The target is the serine/threonine-protein kinase RsbW from Desulfoluna.

Target sequence: MTHFAVTKKNDGLEINMQASLALVDRAVDEVTVFCRERGISRSLFAIVITMREGLTNAVRHGASLSPDSPVRFSIFLTDDTIHMEFEDKGPGFDWQTMIDTQAASDSEGGRGIEIMRKYCHNMAYSKRGCRLHLSIRISGEDLD

Starting minibinder sequence: MSAREREWLADPQGNYDELRRRWRALAATGVLSPEYWRVLEEILRLMLFFQSLPGAPEELKAQLAALKEEILQ

Predicted starting complex, target first:
């Protein structure tokens, strides 16, 4: 059974996929197309690198629960700002605690958090931390 | 410290040279493949690791900073 579904919207898309690292590359390809169709070029680096870090973390948590655990990713553009959301549909994944724990360590996970903090303008968490929200401002430099 | 970070410490210059070579080869194709992004991410992780490491070779840190500028161009 395929577990990779893309839903396209005017200025956004949503990807529902199983928790598989192999599918992260497919998701990046979809986001690359989304960005290029909207003339986003300079910010593409920041968008993709942070997307990979966030999605990889969501996938790894979901895979520890089961290979079929669902992961949801969405990206949308509003007011010259790219918004990305990562949701692990597991029983209690806590993005805030995971990020705080990894950021305090000198492990490989801490390096990924550093990347997200360096290239995102804002990071926010839902109640209980089941959803991570990142935003990246793409000023006029990327619209050409 | 991760296994990958231990590998980097075992041969810092050699690992840097290999990643730079791979990135440049991938960038020259003009195709933003999954491998392109994976190599780019590894370069950034390597840079952040050595920037945080006391006593890391100054020449390597300078090389990583220069490569980062090239990537952002």
């Amino acid at each position: 059974m395929t577990h990779f579904a893309v839903t396209k919207k005017n200025d956004g898309l949503e990807i529902n996929m199983q928790a598989s690292l192999a599918l992260v590359d497919r998701a990046v390809d979809e986001v690359t197309v989304f960005c290029r169709e909207r003339g986003i070029s300079r910010s593409l680096f920041a968008i993709v690198i942070t997307m990979r870090e966030g999605l990889t973390n969501a996938v790894r948590h979901g895979a520890s629960l089961s290979p079929d655990s669902p992961v949801r990713f969405s990206i949308f553009l509003t007011d010259d700002t790219i918004h990305m959301e990562f949701e692990d549909k597991g029983p209690g994944f806590d993005w805030q605690t995971m990020i705080d724990t990894q950021a305090a360590s000198d492990s490989e996970g801490g390096r990924g958090i550093e990347i997200m903090r360096k290239y995102c303008h804002n990071m926010a968490y839902s109640k209980r931390g089941c959803r991570l929200h990142l935003s990246i401002r793409i000023s006029g430099e990327d619209l050409d | 410290m991760s296994a990958r970070e231990r590998e980097w410490l075992a041969d810092p210059q050699g690992n840097y040279d290999e990643l730079r070579r791979r990135w440049r080869a991938l960038a020259a194709t003009g195709v933003l493949s999954p491998e392109y992004w994976r190599v780019l991410e590894e370069i950034l992780r390597l840079m952040l690791f050595f920037q945080s490491l006391p006593g890391a070779p100054e020449e390597l840190k300078a090389q990583l900073a220069a490569l980062k500028e090239e990537i952002l161009q």

All structures and binding effects here are computed predictions, not experimental measurements.

Q: True or false: compared with the starting design, our first baseline, the binder edit F49->M changes binding very little.

A: False; predicted binding deteriorates. F49, on the binder's third helix, rests against the target's R111. The methionine variant has no reliably modelled pose, but a flat ring may suit arginine better than a flexible chain does.

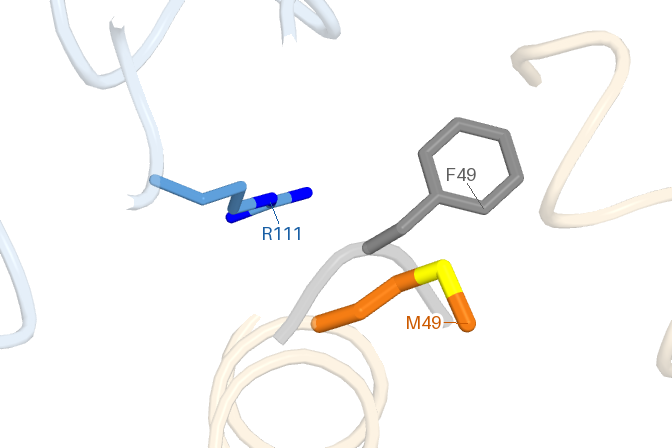
F49->M near target R111, with the old side chain gray, the new one orange and target residues blue. These views use one predicted model apiece and draw its polar contacts as dashes; the text counts only contacts that most of the models share.

Q: Where does the S52->K variant land relative to the baseline?

A: Below it in predicted binding. S52, further along helix 3, hydrogen bonds to the target's R111. Lysine's placement is uncertain, though a long, positive side chain could be repelled by that arginine.

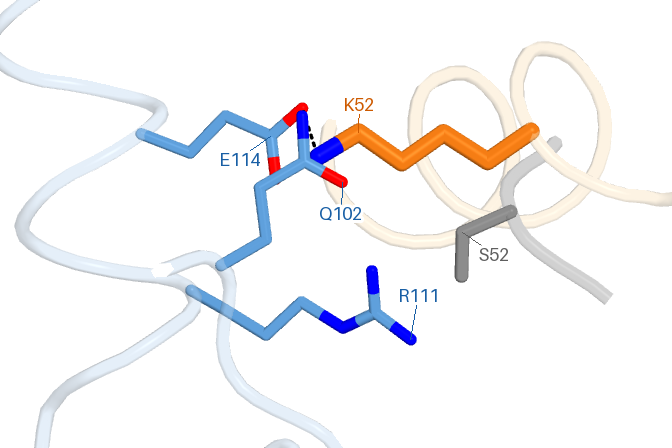
S52->K with target Q102, R111 and E114.

Q: Is binding preserved in the S33->T variant?

A: No, it's predicted to fall. S33 sits in the loop before helix 3 without a lasting target contact, and the variant cannot be placed with confidence. The contacts leave this loss unexplained.

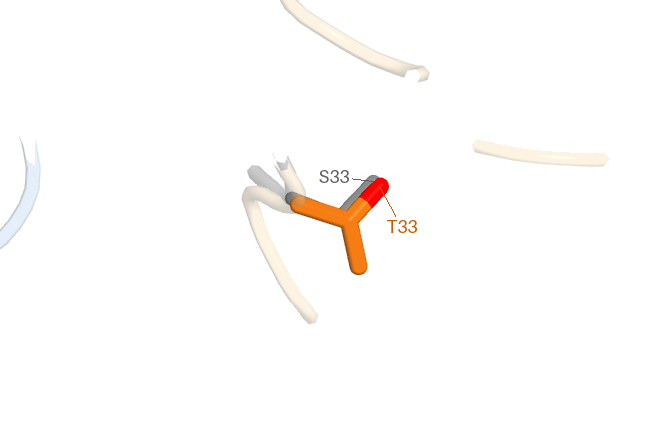
S33->T, with no target residue close enough to draw.

Q: True or false: F49->E makes little difference to the baseline's binding.

A: False; binding is expected to weaken. Glutamate might seem a natural partner for the target's R111, but no dependable pose emerges. Both replacements of F49 fare worse, suggesting that its aromatic packing matters.

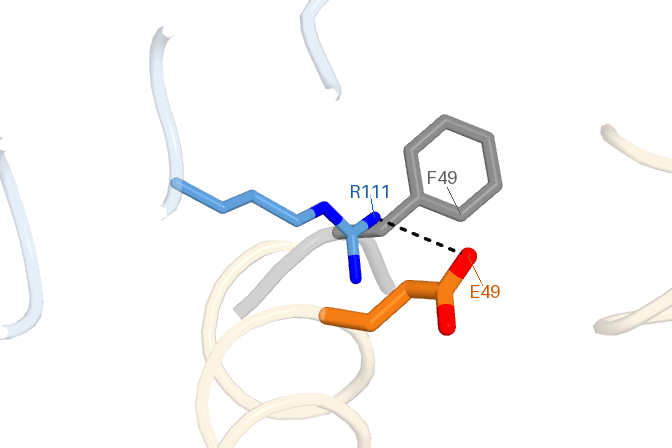
F49->E beside target R111.

Q: Where does R45->P land against the baseline?

A: Below it, by prediction. From helix 3, R45 makes a salt bridge to the target's E53 and a hydrogen bond to the backbone of target E108. Proline can make neither and probably distorts the helix, though the variant's pose is unresolved.

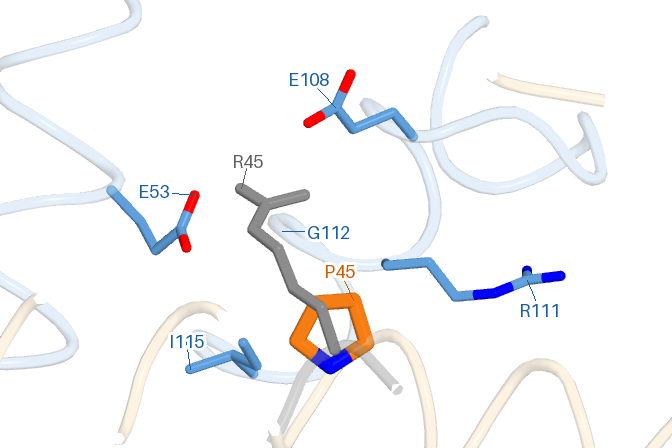
R45->P laid onto the baseline's pose, with target E53, E108, R111 and I115.

Q: Does the K68->M variant preserve binding?

A: Yes, and predicted binding improves greatly. On helix 4, K68 holds a positive charge near the target's K118, whereas methionine packs against target F45. Trading repulsion for hydrophobic contact likely explains the gain, even though the binder's E5 loses its salt bridge to target R111 and its W37 and L44 give up some packing. This variant becomes the baseline.

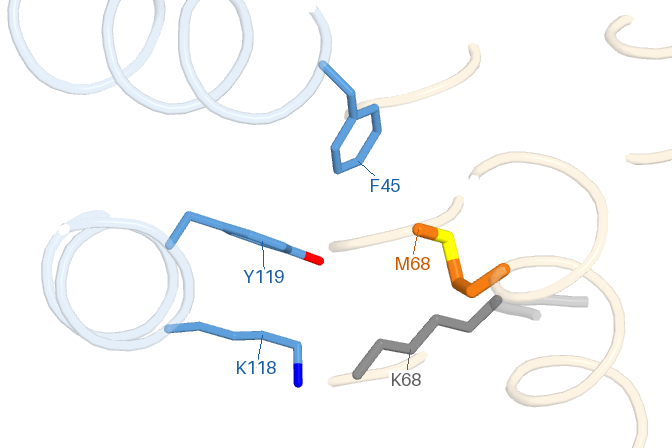
K68->M with target F45, K118 and Y119.

Q: True or false: against this new baseline, R45->W changes binding very little.

A: False; computed binding drops sharply. Here R45 pairs with the target's E53 and E108 and lies against its I115. Tryptophan exchanges all that for packing on target R111, and binder L32 and L48 lose contacts too. The bulky ring probably fits this site poorly.

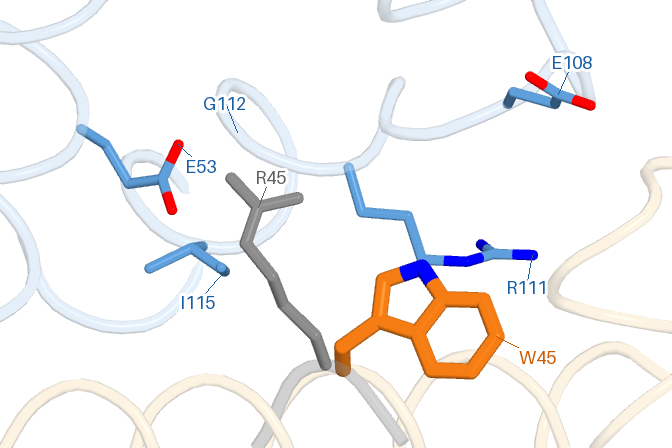
R45->W among target E53, E108, R111 and I115.

Q: Where does the L44->Y variant stand relative to the baseline?

A: Far below it in predicted binding. The binder's L44, on helix 3, nestles against the target's I115 and Y119. The variant yields no trustworthy pose; perhaps tyrosine is too large or too polar for that space.

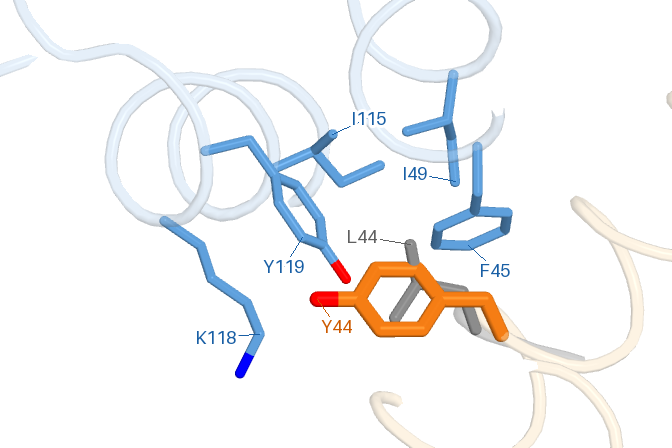
L44->Y with target F45, I49, I115, K118 and Y119.

Q: Is binding preserved with L72->E?

A: Preserved and improved, the prediction says. L72, on helix 4, leans on the target's F45. Glutamate keeps that contact and adds packing and a hydrogen bond with target Y119, plausibly because a carboxylate suits a tyrosine hydroxyl. Among other shifts, binder L44 gains contact with target K118. The baseline now carries M68 and E72.

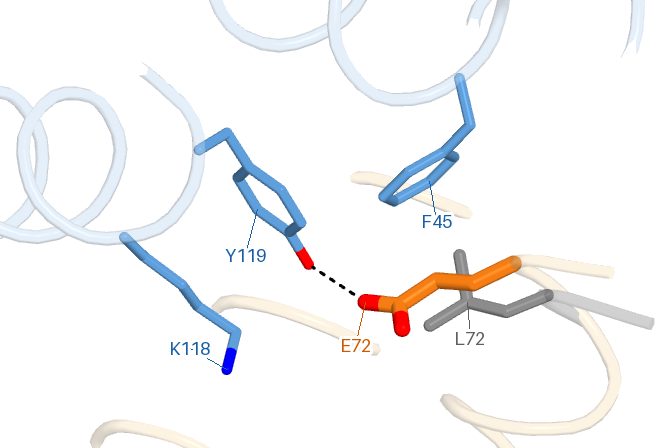
L72->E with target F45, K118 and Y119.

Q: True or false: R45->K leaves binding close to the baseline's.

A: True, as modelled. Lysine retains the salt bridge to the target's E53 and the packing on its I115, and also meets its R111. One long, positive side chain apparently stands in for another. The baseline keeps R45.

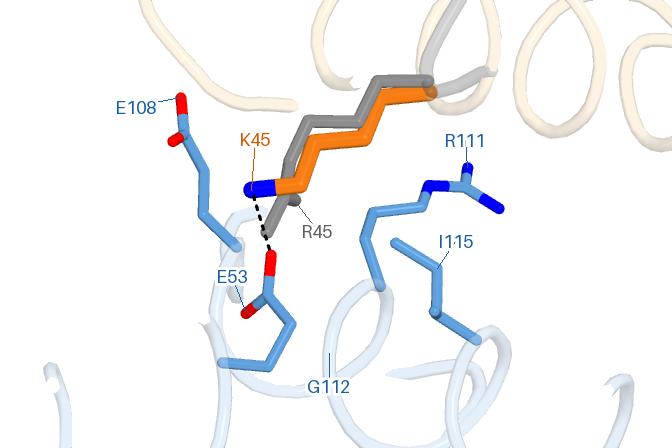
R45->K among target E53, E108, R111 and I115.

Q: Where does E72->D land relative to the baseline?

A: Below it in computed binding. Aspartate loses both the packing and the hydrogen bond with the target's Y119 and only grazes its R42 and F45. The charge is the same but the chain is one carbon shorter, so reach seems to matter. E72 stays.

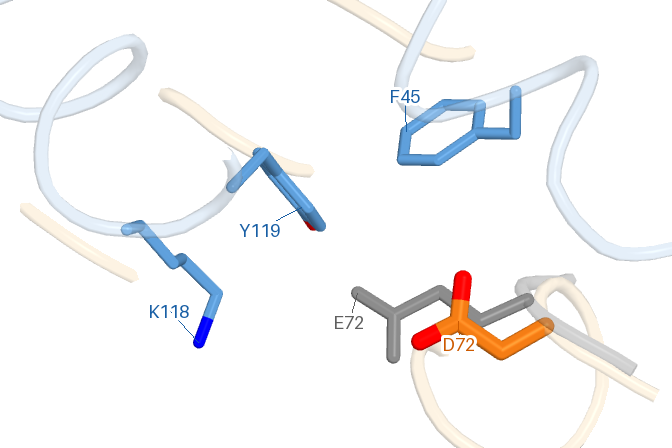
E72->D with target F45, K118 and Y119.

Q: Is binding preserved in the M1->Q variant?

A: Yes, predicted binding is essentially preserved. At the binder's N-terminus, M1 has a backbone hydrogen bond with the target's D106, while glutamine finds no regular partner. That bond looks dispensable, and the edit is not carried forward.

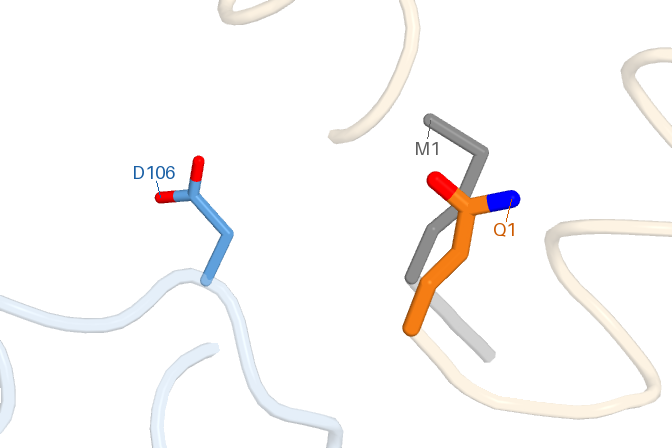
M1->Q with target D106.

Q: True or false: L40->G has little effect on the baseline's binding.

A: False; predicted binding improves. L40, on helix 3, packs against the target's F45, which glycine hardly reaches, and binder W37 also loses contact with target R52. These contacts don't explain the gain, and glycine usually destabilizes helices. Less crowding around F45 is only a guess. G40 joins the baseline at this step.

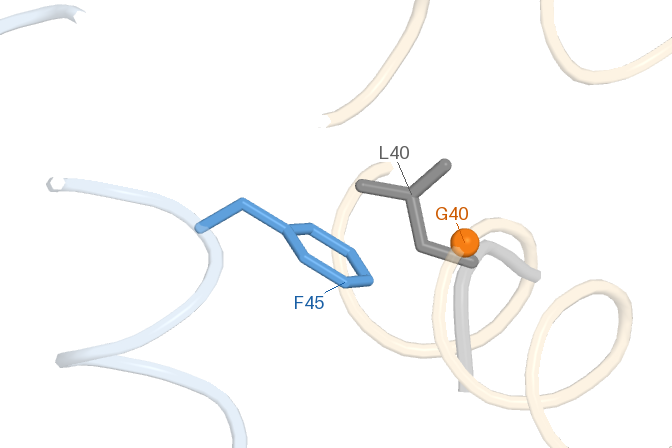
L40->G beside target F45.

Q: Where does the L48->F variant sit against this baseline?

A: On par in predicted binding. L48, on helix 3, touches the target's E114, and phenylalanine extends to its I115 and K118 as well. Binder E41 and R45 lose packing, however, which may offset the extra contact. L48 remains.

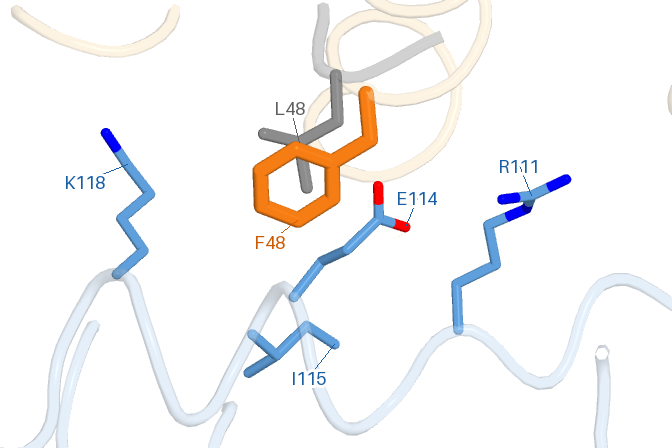
L48->F with target R111, E114, I115 and K118.

Q: Does binding hold with R38->P?

A: No, it's expected to decline. R38, early in helix 3, forms a salt bridge with the target's D25. Proline loses it and merely brushes target R52, while binder L32 and P34 lose their packing. The missing charge, a disturbed helix or both could be responsible.

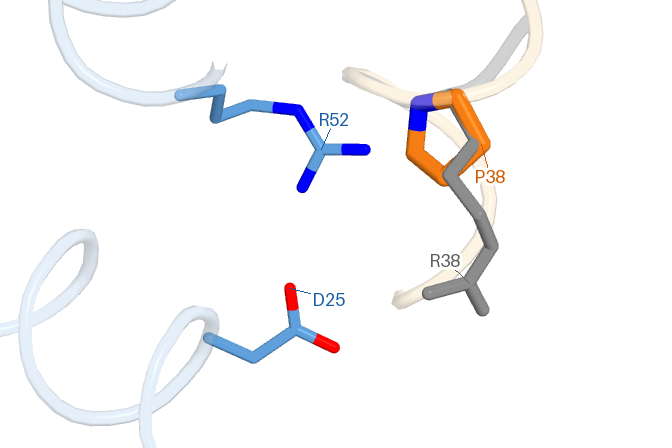
R38->P with target D25 and R52.

Q: True or false: compared with the baseline, M47->E changes binding very little.

A: True, according to the prediction. M47, on helix 3, only skims the target's K118, and glutamate does the same. An opposite charge nearby seems to add little without a salt bridge, so M47 stays.

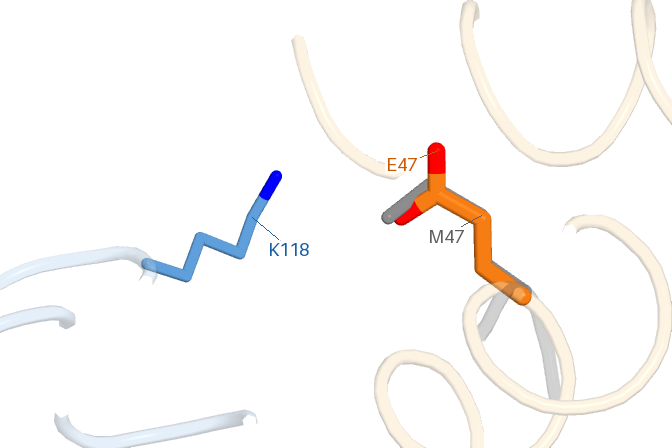
M47->E near target K118.

Q: Where does I71->V land relative to the baseline?

A: Level with it in modelled binding. Either residue reaches from helix 4 to the target's F45, so isoleucine's extra carbon appears unnecessary. The baseline is unchanged.

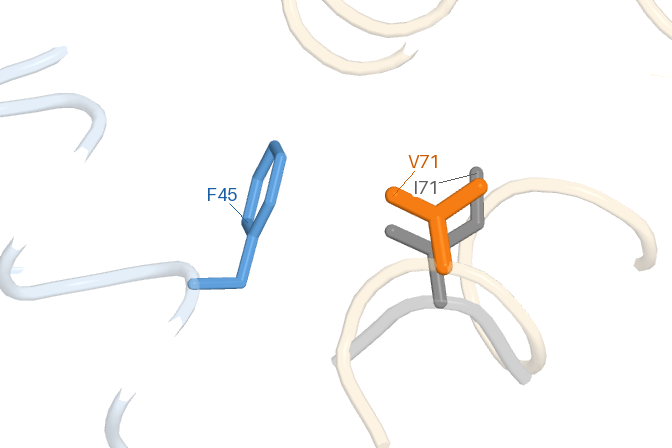
I71->V beside target F45.

Q: Is binding preserved in the R45->E variant?

A: Yes, it's predicted to be about the same. The salt bridge to the target's E53 gives way to a like-charge pairing, but glutamate packs against target R111 and hydrogen bonds to its backbone. Binder F49 also gains contact with R111, while S52 loses its bond there. The new contacts may compensate, so positive charge seems optional at this position. R45 is retained.

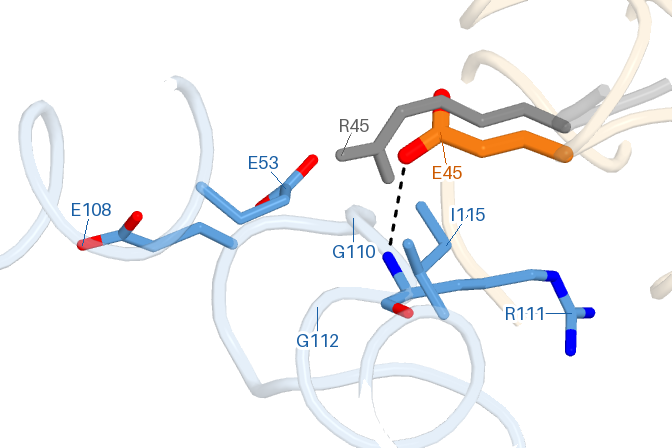
R45->E among target E53, E108, R111 and I115.

Q: True or false: M47->Y makes little difference to the baseline's binding.

A: True; computed binding hardly moves. Like methionine, tyrosine makes only glancing contact with the target's K118. Binder E72 gains a salt bridge to that lysine without evident benefit, and this step leaves the baseline as it is.

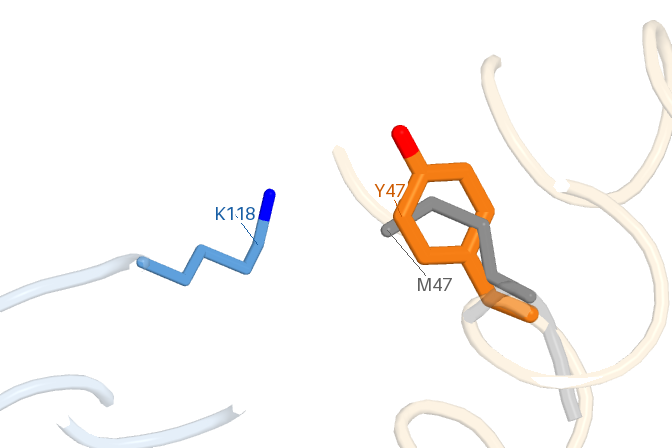
M47->Y near target K118.

The best design overall carries L40->G, K68->M and L72->E, and is predicted to bind far better than the start.

Final minibinder sequence: MSAREREWLADPQGNYDELRRRWRALAATGVLSPEYWRVGEEILRLMLFFQSLPGAPEELKAQLAALMEEIEQ

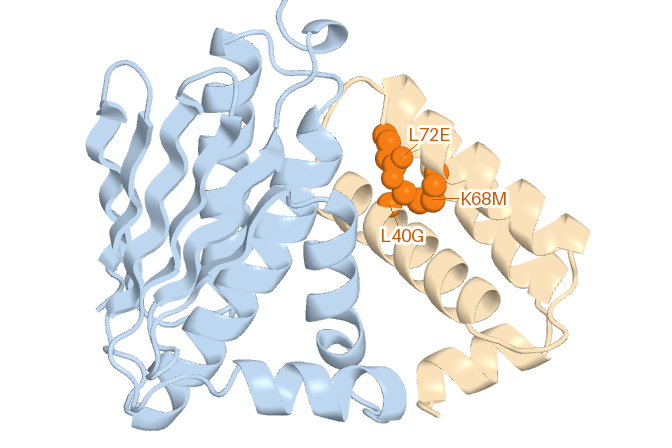
The final complex, with the target pale blue, the binder pale orange and the side chains that differ from the start as orange spheres.

So what does RsbW want from a binder? On helix 4, the predictions favor hydrophobic side chains against the target's F45: methionine at binder position 68, where lysine faces a like charge, and isoleucine or valine at 71. At 72 they favor glutamate, long enough to hydrogen bond to target Y119.

On helix 3, they favor leucine at 44 against the target's I115 and Y119, arginine at 38 opposite its D25, and, for unclear reasons, glycine over leucine at 40. Near target R111, the binder's aromatic F49 and small, polar S52 beat the replacements tried in the starting design. Binder W37 covers the target's L44, F45 and V48, and binder E41 pairs with target R52, though no step tests either.

Binder position 45 accepts flexible, charged side chains of either sign, 48 takes leucine or phenylalanine, and peripheral 47 tolerates quite different chemistry. The predictions argue against proline at 38 or 45, tyrosine at 44, tryptophan at 45, aspartate at 72 and even the modest change to threonine at loop position 33.